The target is a YCII-related domain-containing protein from Streptomyces, possibly a single domain of it.

Target sequence: MALYEITFAIIPPGIGPDDYEPGDLERRTGQFELADPEPAGGFVVGPPMADVHRAIKAALPEGSGVYVSRMEVVTG

The binder is an antibody Fv, made of heavy (HC) and light (LC) variable domains.

Starting design: VH: QVQLVQSGAEVKKPGASVKVSCKASGYTFTNYYIQWVRQAPGQGLEWMGEINPKSGSAEYTENFKDRVTMTRDTSTSTVYMELSSLRSEDTAVYYCARERSIDEPPNAFDVWGQGTLVTVSS VL: DIQMTQSPSSLSASVGDRVTITCGASENVHIFLNWYQQKPGKAPKLLIYGTKKLADGVPSRFSGSGSGTDFTLTISSLQPEDFATYYCQNDDSPYYTFGQGTKVEIK

Modelled complex:
């Protein structure tokens, strides 16, 4: 388990791809505890994208989408 | 106006190291991440990693993390990528690129260096 | 890792043709998909970001569409300077990946 600082954009439930531009979305930064997988892929940051998205979506209204723009391990 | 200018072509033997420089101009150096992408002859683009020029923090793909180091010098607005233990498969053009804005989506690579050919041959 | 798969790998077309290139993502990337153009011996150039936004200086004959896992780059009337290789890219921060490229050649 490691703590990650993640910056993400929120896609509100019920809006489609024609309803927004990338810059229109609310952005937040939060800290999330995630398990690191076995090092087997080409990823520097560790946890699978599906786990990252699931953790963020758990803090959002049902049906929200998420775009991750930055992710860093918290070292201190 | 906005430019990334890379160091010149290198010829190396297997087992050597190469250090490629990427000098930024025309913008505030510390406000934009620098990405490194390589392209072997006749092949596609492979993302290697990135550096935050404000903090100096760097992230690398698994394929390179044991052999690559990215650093920067804020006084000269320059990023460096050093690849060690070179193999013939490392023969490629190495590009630095700037993403559009730190922490603002989308993270598209809007300015590219001219590329640096690194040839690894015996 | 998100895999990006382009189709076709190459195509031949004439000046004035409408050209369509597709890019499939292995996972939902919503609208966060970029396109690059690369000519032989040159660095890639950002063409489209966020699925459909044209980068500065890109002609309006280029357009992008799609969402989720299926994306399209269209050149409405191919010009001599458009013969190049085109790459799509997922720009989700922990997983920057490029498609394998689509080469557009003169017929």
């Amino acid at each position: 388990m490691a703590l990650y600082e993640i910056t993400f954009a929120i896609i509100p439930p019920g809006i489609g791809p024609d309803d927004y531009e990338p810059g229109d979305l609310e952005r937040r930064t939060g800290q999330f505890e995630l398990a690191d997988p076995e090092p087997a892929g080409g990823f520097v940051v560790g946890p699978p994208m599906a786990d990252v998205h699931r953790a963020i979506k758990a803090a959002l209204p049902e049906g929200s989408g998420v775009y991750v723009s930055r992710m860093e391990v918290v070292t201190g | 106006q906005v430019q990334l200018v890379q160091s010149g072509a290198e010829v190396k033997k297997p087992g050597a190291s190469v250090k490629v420089s990427c000098k930024a101009s025309g913008y505030t150096f510390t406000n934009y991440y620098i990405q490194w992408v390589r392209q072997a002859p006749g092949q596609g683009l492979e993302w290697m990693g990135e550096i935050n020029p404000k903090s100096g923090s760097a992230e690398y793909t698994e394929n390179f993390k044991d052999r690559v180091t990215m650093t920067r010098d804020t006084s000269t607005s320059t990023v460096y990528m050093e690849l060690s233990s070179l193999r013939s498969e490392d023969t490629a053009v190495y590009y630095c690129a700037r993403e559009r804005s730190i922490d603002e989506p989308p993270n598209a690579f809007d300015v590219w260096g001219q590329g640096t050919l690194v040839t690894v041959s015996s | 890792d998100i895999q990006m798969t382009q189709s076709p790998s190459s195509l031949s077309a004439s000046v004035g043709d409408r050209v369509t290139i597709t890019c499939g993502a292995s996972e939902n990337v919503h609208i966060f998909l970029n396109w690059y153009q690369q000519k032989p011996g040159k660095a890639p150039k950002l063409l489209i970001y966020g699925t459909k936004k044209l980068a500065d200086g890109v002609p309006s004959r280029f357009s992008g569409s799609g969402s989720g896992t299926d994306f399209t780059l269209t050149i409405s009337s191919l010009q001599p300077e458009d013969f190049a290789t085109y790459y799509c890219q997922n720009d989700d921060s922990p997983y920057y990946t490029f498609g394998q490229g689509t080469k557009v050649e003169i017929k």

The site spans the target's strand around Tyr67 to Glu72, the stretch from Pro17 to Arg27, and the region from Pro47 to His53. Binder residues always carry HC or LC and are numbered sequentially along each chain; all other residues are the target's. Every structure and binding effect described here is predicted by computer, not measured.

## Round 1: CDR-H2 and CDR-L1

What does HC p.Glu59Tyr + LC p.His30Asn do? HC Glu59 only grazes Val44 and Val45, while LC His30 rests against Ile11. The pair is expected to make little difference, so the starting design stays. The tyrosine lies against Gly46, the asparagine keeps the Ile11 contact, and HC Lys65 reaches Val45, but HC Glu50 loses its salt bridge to Arg70. Gains and losses may cancel.

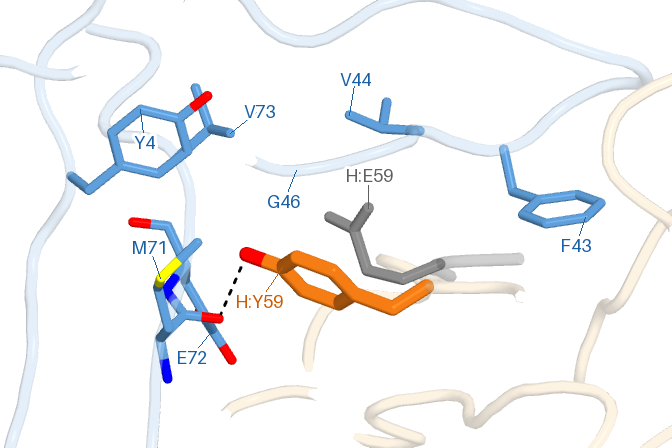
HC p.Glu59Tyr near Val44 and Gly46, with the old binder laid onto the new pose, the old side chain gray, the new one orange and target residues blue. Each close-up shows one of several predicted models, with close polar atoms joined by dashes; some don't hold up in repeat predictions, and the text doesn't count them.

## Round 2: Neighbours in CDR-L1

How does LC p.Ile31Leu + LC p.Phe32Val fare? LC Ile31 nestles among Pro17, Tyr20 and Pro22, and LC Phe32 touches Pro22 and Tyr67. The change is expected to hurt badly, and the binder can no longer be placed reliably. Both replacements are hydrophobic, so shape and size probably matter here, though the blame cannot be divided.

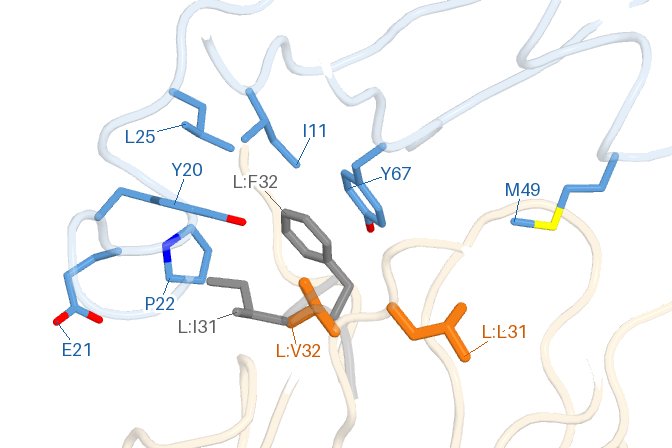
LC p.Ile31Leu + LC p.Phe32Val near Tyr20, Pro22 and Tyr67, overlaid on the earlier pose.

## Round 3: Shorter side chains in CDR-L1

What about LC p.Asn28Ala + LC p.Ile31Val? LC Asn28 has no lasting target contact, whereas LC Ile31 meets Pro17, Tyr20 and Pro22. This pair is expected to hurt, and its pose is uncertain. Valine, one carbon shorter, may fill that patch less well, or the asparagine may help shape the loop.

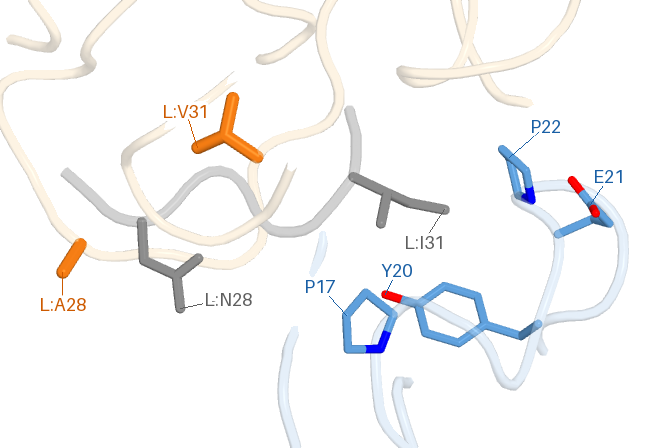
LC p.Asn28Ala + LC p.Ile31Val beside Pro17, Tyr20 and Pro22, overlaid on the earlier pose.

## Round 4: Both CDR3 loops

What follows from HC p.Pro106Ala + LC p.Ser93Gln? HC Pro106 leans on Pro22. LC Ser93 touches Ser69 and forms a backbone-to-backbone hydrogen bond with Val68. Together the substitutions are expected to hurt greatly. No dependable pose emerges, so contacts cannot show which one is responsible.

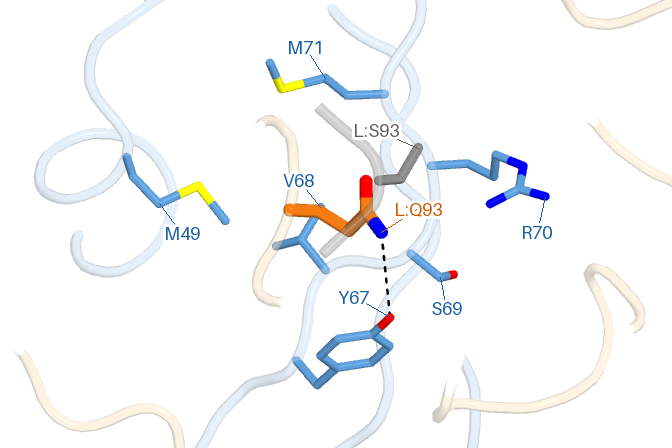
LC p.Ser93Gln beside Val68, Ser69 and Arg70.

## Round 5: A charge in CDR-H3

What does HC p.Pro106Glu do alone? The proline's contact is with Pro22. Glutamate is expected to hurt, leaving the binder's position unclear. A long acidic side chain may be a poor neighbour for nonpolar Pro22 and nearby Glu21.

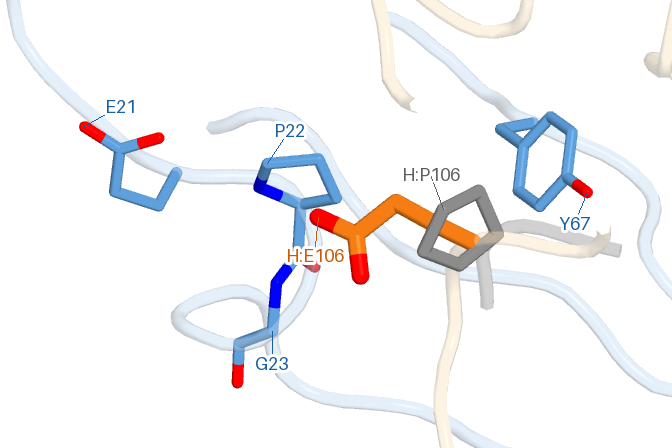
HC p.Pro106Glu near Glu21, Pro22 and Tyr67, overlaid on the earlier pose.

## Round 6: Position 27 of the light chain

How does LC p.Glu27Leu change things? The glutamate makes no consistent contact with the target. Leucine is expected to help, and this becomes the best design so far.

The leucine settles against Met49 and Ala50, probably covering a hydrophobic patch that suits a charged group poorly. Elsewhere, LC Lys52 gains a salt bridge to Asp18, HC Glu62 reaches Val45, and HC Pro105 trades Arg27 for Pro22.

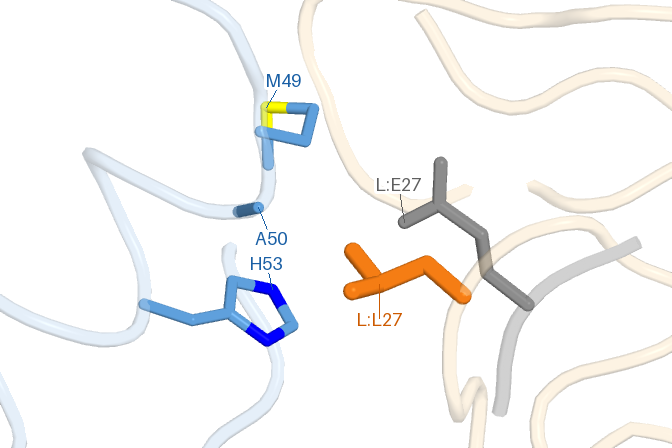
LC p.Glu27Leu with Met49, Ala50 and His53.

## Round 7: Two acidic residues

With LC Leu27 carried forward, what does HC p.Glu104Gln + LC p.Asp92Tyr bring? HC Glu104 lies against Gly23. LC Asp92 touches Met49 and hydrogen-bonds to His53 and the Val68 backbone. The pair is expected to hurt severely, and no trustworthy pose remains. A bulky tyrosine probably cannot reproduce the aspartate's short-reach bonds, although the glutamine may contribute too.

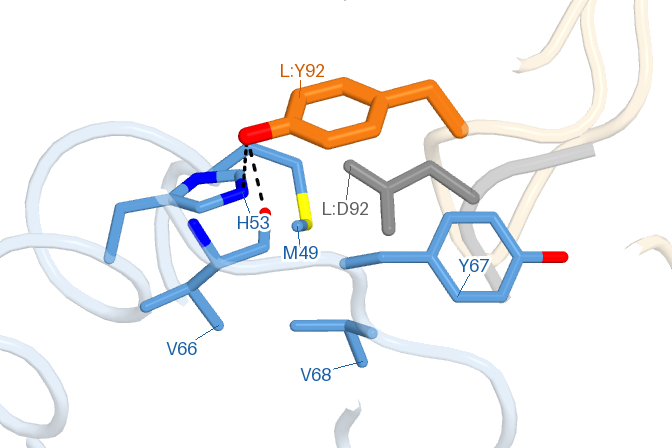
LC p.Asp92Tyr among Met49, His53 and Val68.

## Round 8: Neighbours in CDR-L3

What happens with LC p.Asp92Gly + LC p.Ser93Tyr? LC Asp92 bonds to His53 and Val68, while LC Ser93 bonds to the backbone of Val68 and Ser69. On balance, the combination is expected to hurt.

The tyrosine keeps the Val68 backbone bond, stretches along the strand from Val68 to Met71 and bonds to the Met71 backbone. The glycine, however, merely brushes Tyr67 and Val68, and both LC Ile2 and LC Leu27 lose Met49. Losing the aspartate's bonds may outweigh whatever the ring adds.

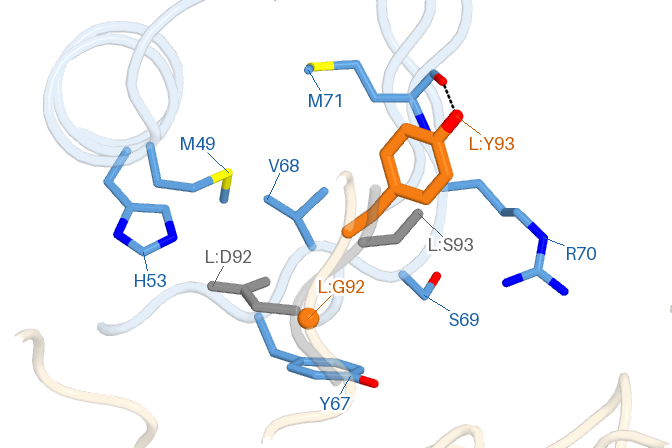
LC p.Asp92Gly + LC p.Ser93Tyr beside His53 and the strand from Tyr67 to Met71.

## Round 9: Methionine in CDR-L1

What is the effect of LC p.Ile31Met? The isoleucine sits against Pro17, Tyr20 and Pro22. Methionine is expected to hurt. It touches the same residues, and LC Tyr95 even gains Val45, so the contacts do not explain the result. Isoleucine's particular branched shape may simply fit more snugly.

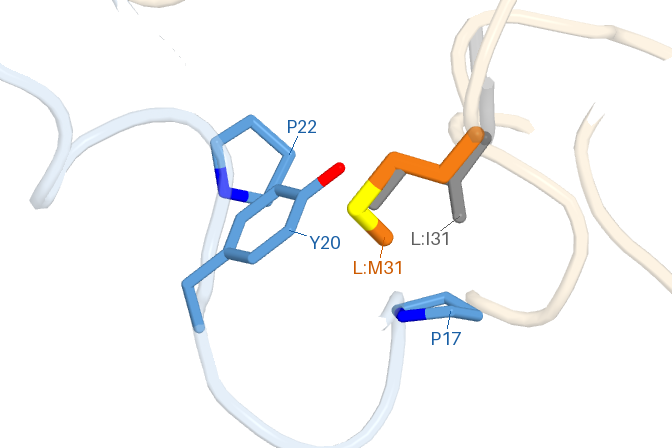
LC p.Ile31Met against Pro17, Tyr20 and Pro22.

## Round 10: Aspartate in CDR-L1

How does the design respond to LC p.Phe32Asp? The phenylalanine ring contacts Pro22 and Tyr67. This substitution alone is expected to hurt a great deal, with no clear placement for the binder. It likely removes a broad nonpolar contact and puts a charge where shedding water is costly.

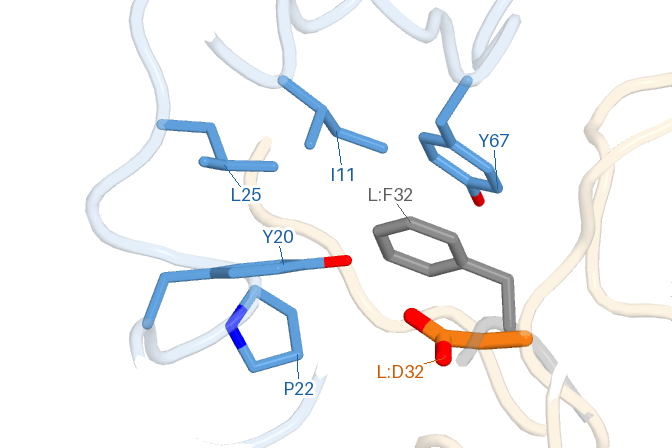
LC p.Phe32Asp near Pro22, Leu25 and Tyr67, overlaid on the earlier pose.

## Round 11: A pair of leucines

What comes of HC p.Pro105Leu + LC p.Phe32Leu? Both original residues press against Pro22 and Tyr67. The leucines are expected to hurt considerably, and the pose becomes unreliable. Neither is tested alone, but this surface may need the shapes of the rings as well as their hydrophobicity.

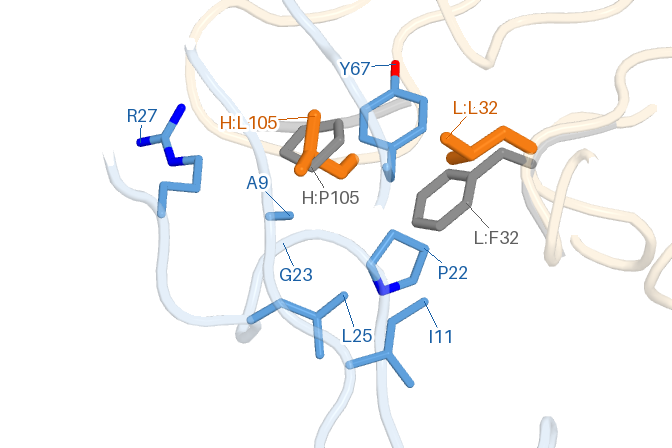
HC p.Pro105Leu + LC p.Phe32Leu around Pro22 and Tyr67, overlaid on the earlier pose.

## Round 12: Around Tyr67

Where does HC p.Pro105Met + LC p.Asp91Trp lead? HC Pro105 touches Pro22 and Tyr67, and LC Asp91 lies against Tyr67 and hydrogen-bonds to it. These substitutions are expected to hurt sharply, and the complex cannot be modelled with confidence. Tryptophan may crowd Tyr67, methionine may loosen CDR-H3, or both.

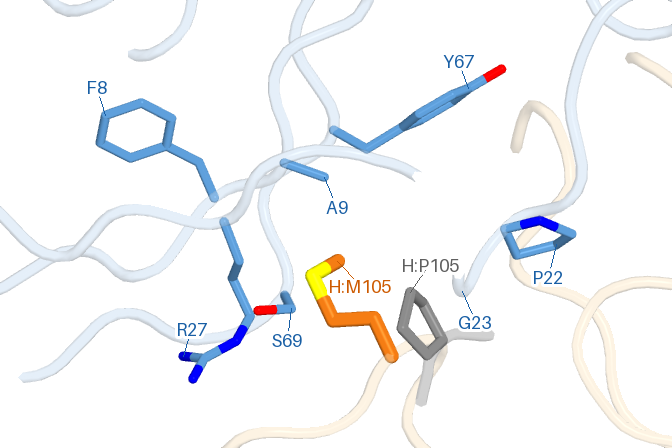
HC p.Pro105Met near Ala9, Pro22, Arg27 and Tyr67.

## Round 13: CDR-H3 and CDR-L2

What results from HC p.Asp103Asn + LC p.Lys52Val? HC Asp103 has a backbone hydrogen bond with Arg27, and LC Lys52 forms a salt bridge with Asp18. The pair is expected to hurt heavily and yields no credible pose. Each substitution removes a charge near an opposite one on the target, which may explain the loss.

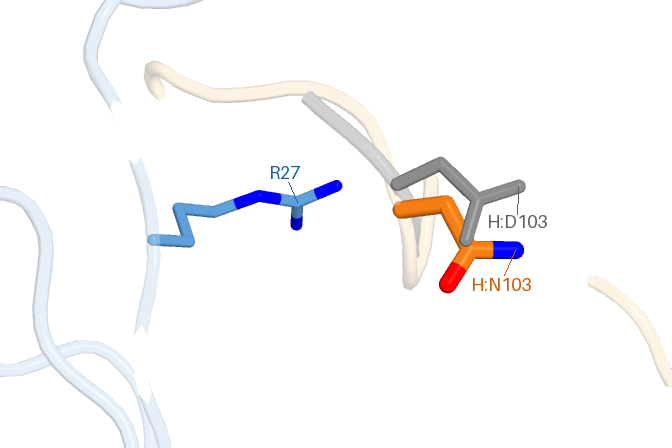
HC p.Asp103Asn beside Arg27, overlaid on the earlier pose.

## Round 14: Valine in CDR-L3

What does LC p.Asp92Val do by itself? The aspartate touches Met49 and bonds to His53 and the Val68 backbone. Valine is expected to hurt, and the binder's placement is in doubt. Its side chain cannot form hydrogen bonds, supporting the inference that the aspartate's polar contacts also mattered in rounds 7 and 8.

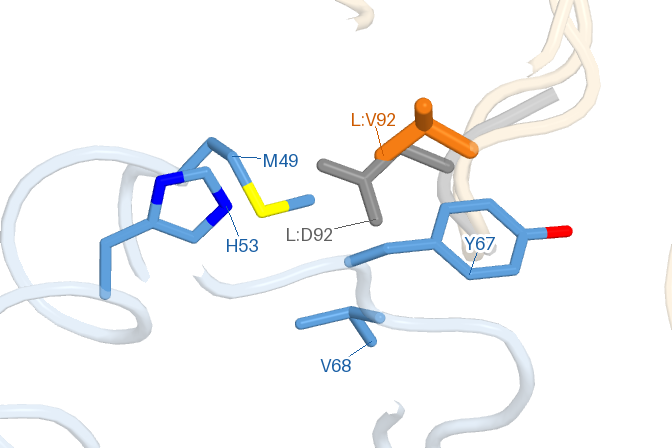
LC p.Asp92Val among Met49, His53 and Val68.

## Round 15: Two aspartates

How does HC p.Asp103Tyr + LC p.Asp91Asn turn out? HC Asp103 makes its backbone bond with Arg27, and LC Asp91 bonds to Tyr67. The change is expected to hurt substantially, with no convincing pose. Asparagine is nearly aspartate's size, so charge or bonding pattern may matter at LC 91, but the tyrosine could equally be the cause.

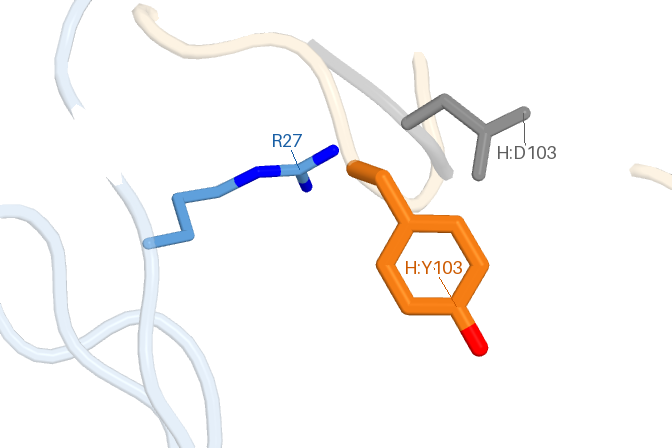
HC p.Asp103Tyr beside Arg27, overlaid on the earlier pose.

## Round 16: Charges on the heavy chain

What about HC p.Ser57Arg + HC p.Ile102Glu? HC Ser57 just skims Glu72, and HC Ile102 has no regular target contact. The pair is expected to help, and both substitutions join LC Leu27 in the best design so far.

The arginine hydrogen-bonds to Thr75 and the Val73 backbone, while the glutamate stays off the target. HC Pro105 regains Arg27, though HC Asn107 loses a bond to Tyr67 and LC Tyr95 one to Pro47. Arginine's reach and its charge near Glu72 offer a plausible reason, but neither substitution is tested separately.

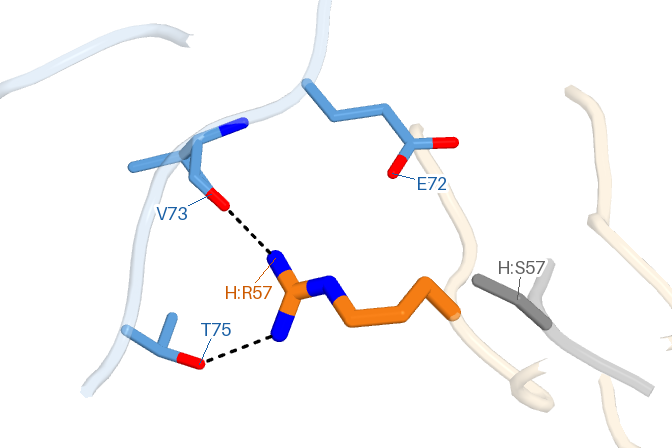
HC p.Ser57Arg with Glu72, Val73 and Thr75.

## Round 17: CDR-H1 and CDR-H2

What does HC p.Tyr33Phe + HC p.Glu59Thr do to this design? HC Tyr33 lies against Arg70 and bonds to Glu72, and HC Glu59 now bonds to the Val73 backbone. These substitutions are expected to hurt.

Phenylalanine keeps the Arg70 contact but lacks the hydroxyl for Glu72, and threonine falls out of contact. HC Arg57 also loses Val73, although LC Tyr95 recovers its Pro47 bond. Thinner hydrogen bonding at this end of the strand probably accounts for the result.

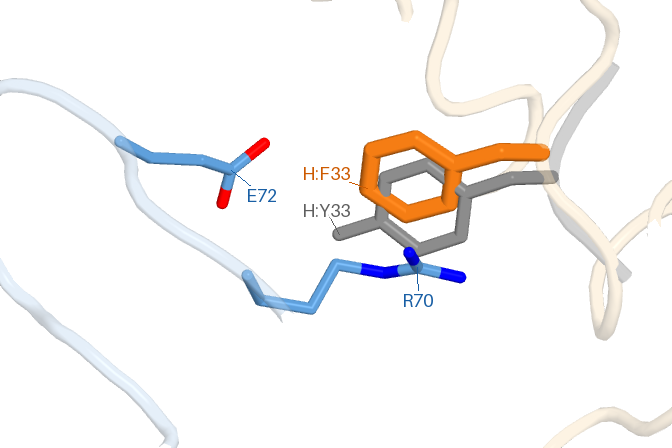
HC p.Tyr33Phe beside Arg70 and Glu72.

## Round 18: CDR-H3 and CDR-L3

How does HC p.Pro106Gly + LC p.Ser93Tyr compare? HC Pro106 rests on Pro22. LC Ser93 pairs with the Val68 backbone and touches Val68, Ser69 and Arg70. The combination is expected to help, and both substitutions are kept.

The tyrosine preserves those contacts and extends to Met71, this time with LC Asp92 intact. The glycine only grazes Tyr67, but HC Pro105 gains Ala9 and HC Asn107 gains bonds to Tyr67. HC Tyr33 loses its Glu72 bond, HC Arg57 its Val73 bond, and HC Glu104 its Gly23 contact. Glycine may let the loop adopt a shape that alanine and glutamate cannot, while tyrosine covers more of the strand. The credit belongs to the pair.

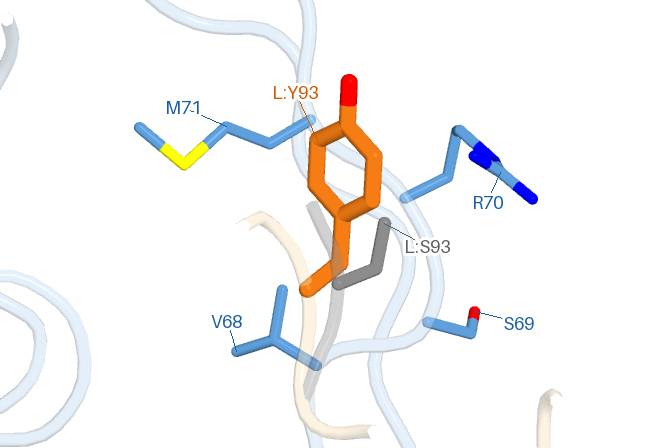
LC p.Ser93Tyr along Val68, Ser69, Arg70 and Met71.

## The resulting design

Which design is best overall? It is the round 18 design, carrying HC p.Ser57Arg + HC p.Ile102Glu + HC p.Pro106Gly + LC p.Glu27Leu + LC p.Ser93Tyr. It is predicted to be far better than the start, with moderate confidence in the modelled interface.

Final design: VH: QVQLVQSGAEVKKPGASVKVSCKASGYTFTNYYIQWVRQAPGQGLEWMGEINPKSGRAEYTENFKDRVTMTRDTSTSTVYMELSSLRSEDTAVYYCARERSEDEPGNAFDVWGQGTLVTVSS VL: DIQMTQSPSSLSASVGDRVTITCGASLNVHIFLNWYQQKPGKAPKLLIYGTKKLADGVPSRFSGSGSGTDFTLTISSLQPEDFATYYCQNDDYPYYTFGQGTKVEIK

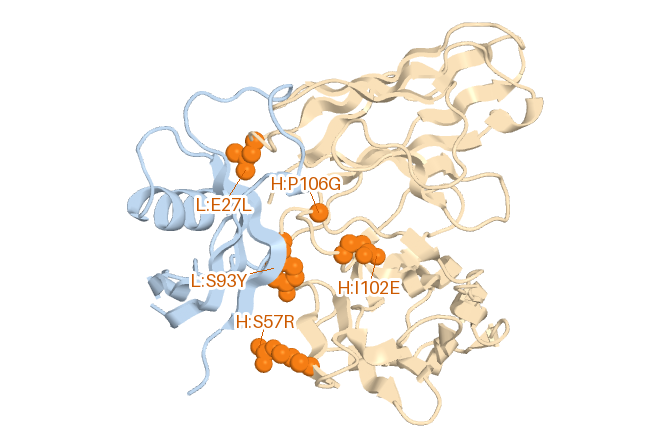
The whole final complex, with the target pale blue, the binder pale orange and side chains that differ from the start as orange spheres.

## What the target wants

What do the predictions favor? They favor close-fitting nonpolar side chains around Pro22 and Tyr67: isoleucine at LC 31, phenylalanine at LC 32 and probably proline at HC 105. Leucine at LC 27 suits Met49. Along the strand, they favor aspartate at LC 92 for His53 and Val68, and probably at LC 91 for Tyr67. Tyrosine at LC 93 is favored when accompanied by LC Asp92 and HC Gly106.

Complementary charges surround this core in the final model. HC Glu50 and HC Glu99 pair with Arg70, HC Arg57 with Glu72, LC Lys52 with Asp18, and LC Lys53 with Glu21, while HC Asp103 keeps its backbone bond with Arg27.

The predictions argue against glutamate at HC 106, aspartate at LC 32, replacing LC Asp92, and assuming that another hydrophobic residue can stand in for LC Ile31. The cases for keeping HC Tyr33, HC Glu59, HC Asp103, HC Pro105, LC Lys52 and LC Asp91 are less certain, because each changes only alongside another residue.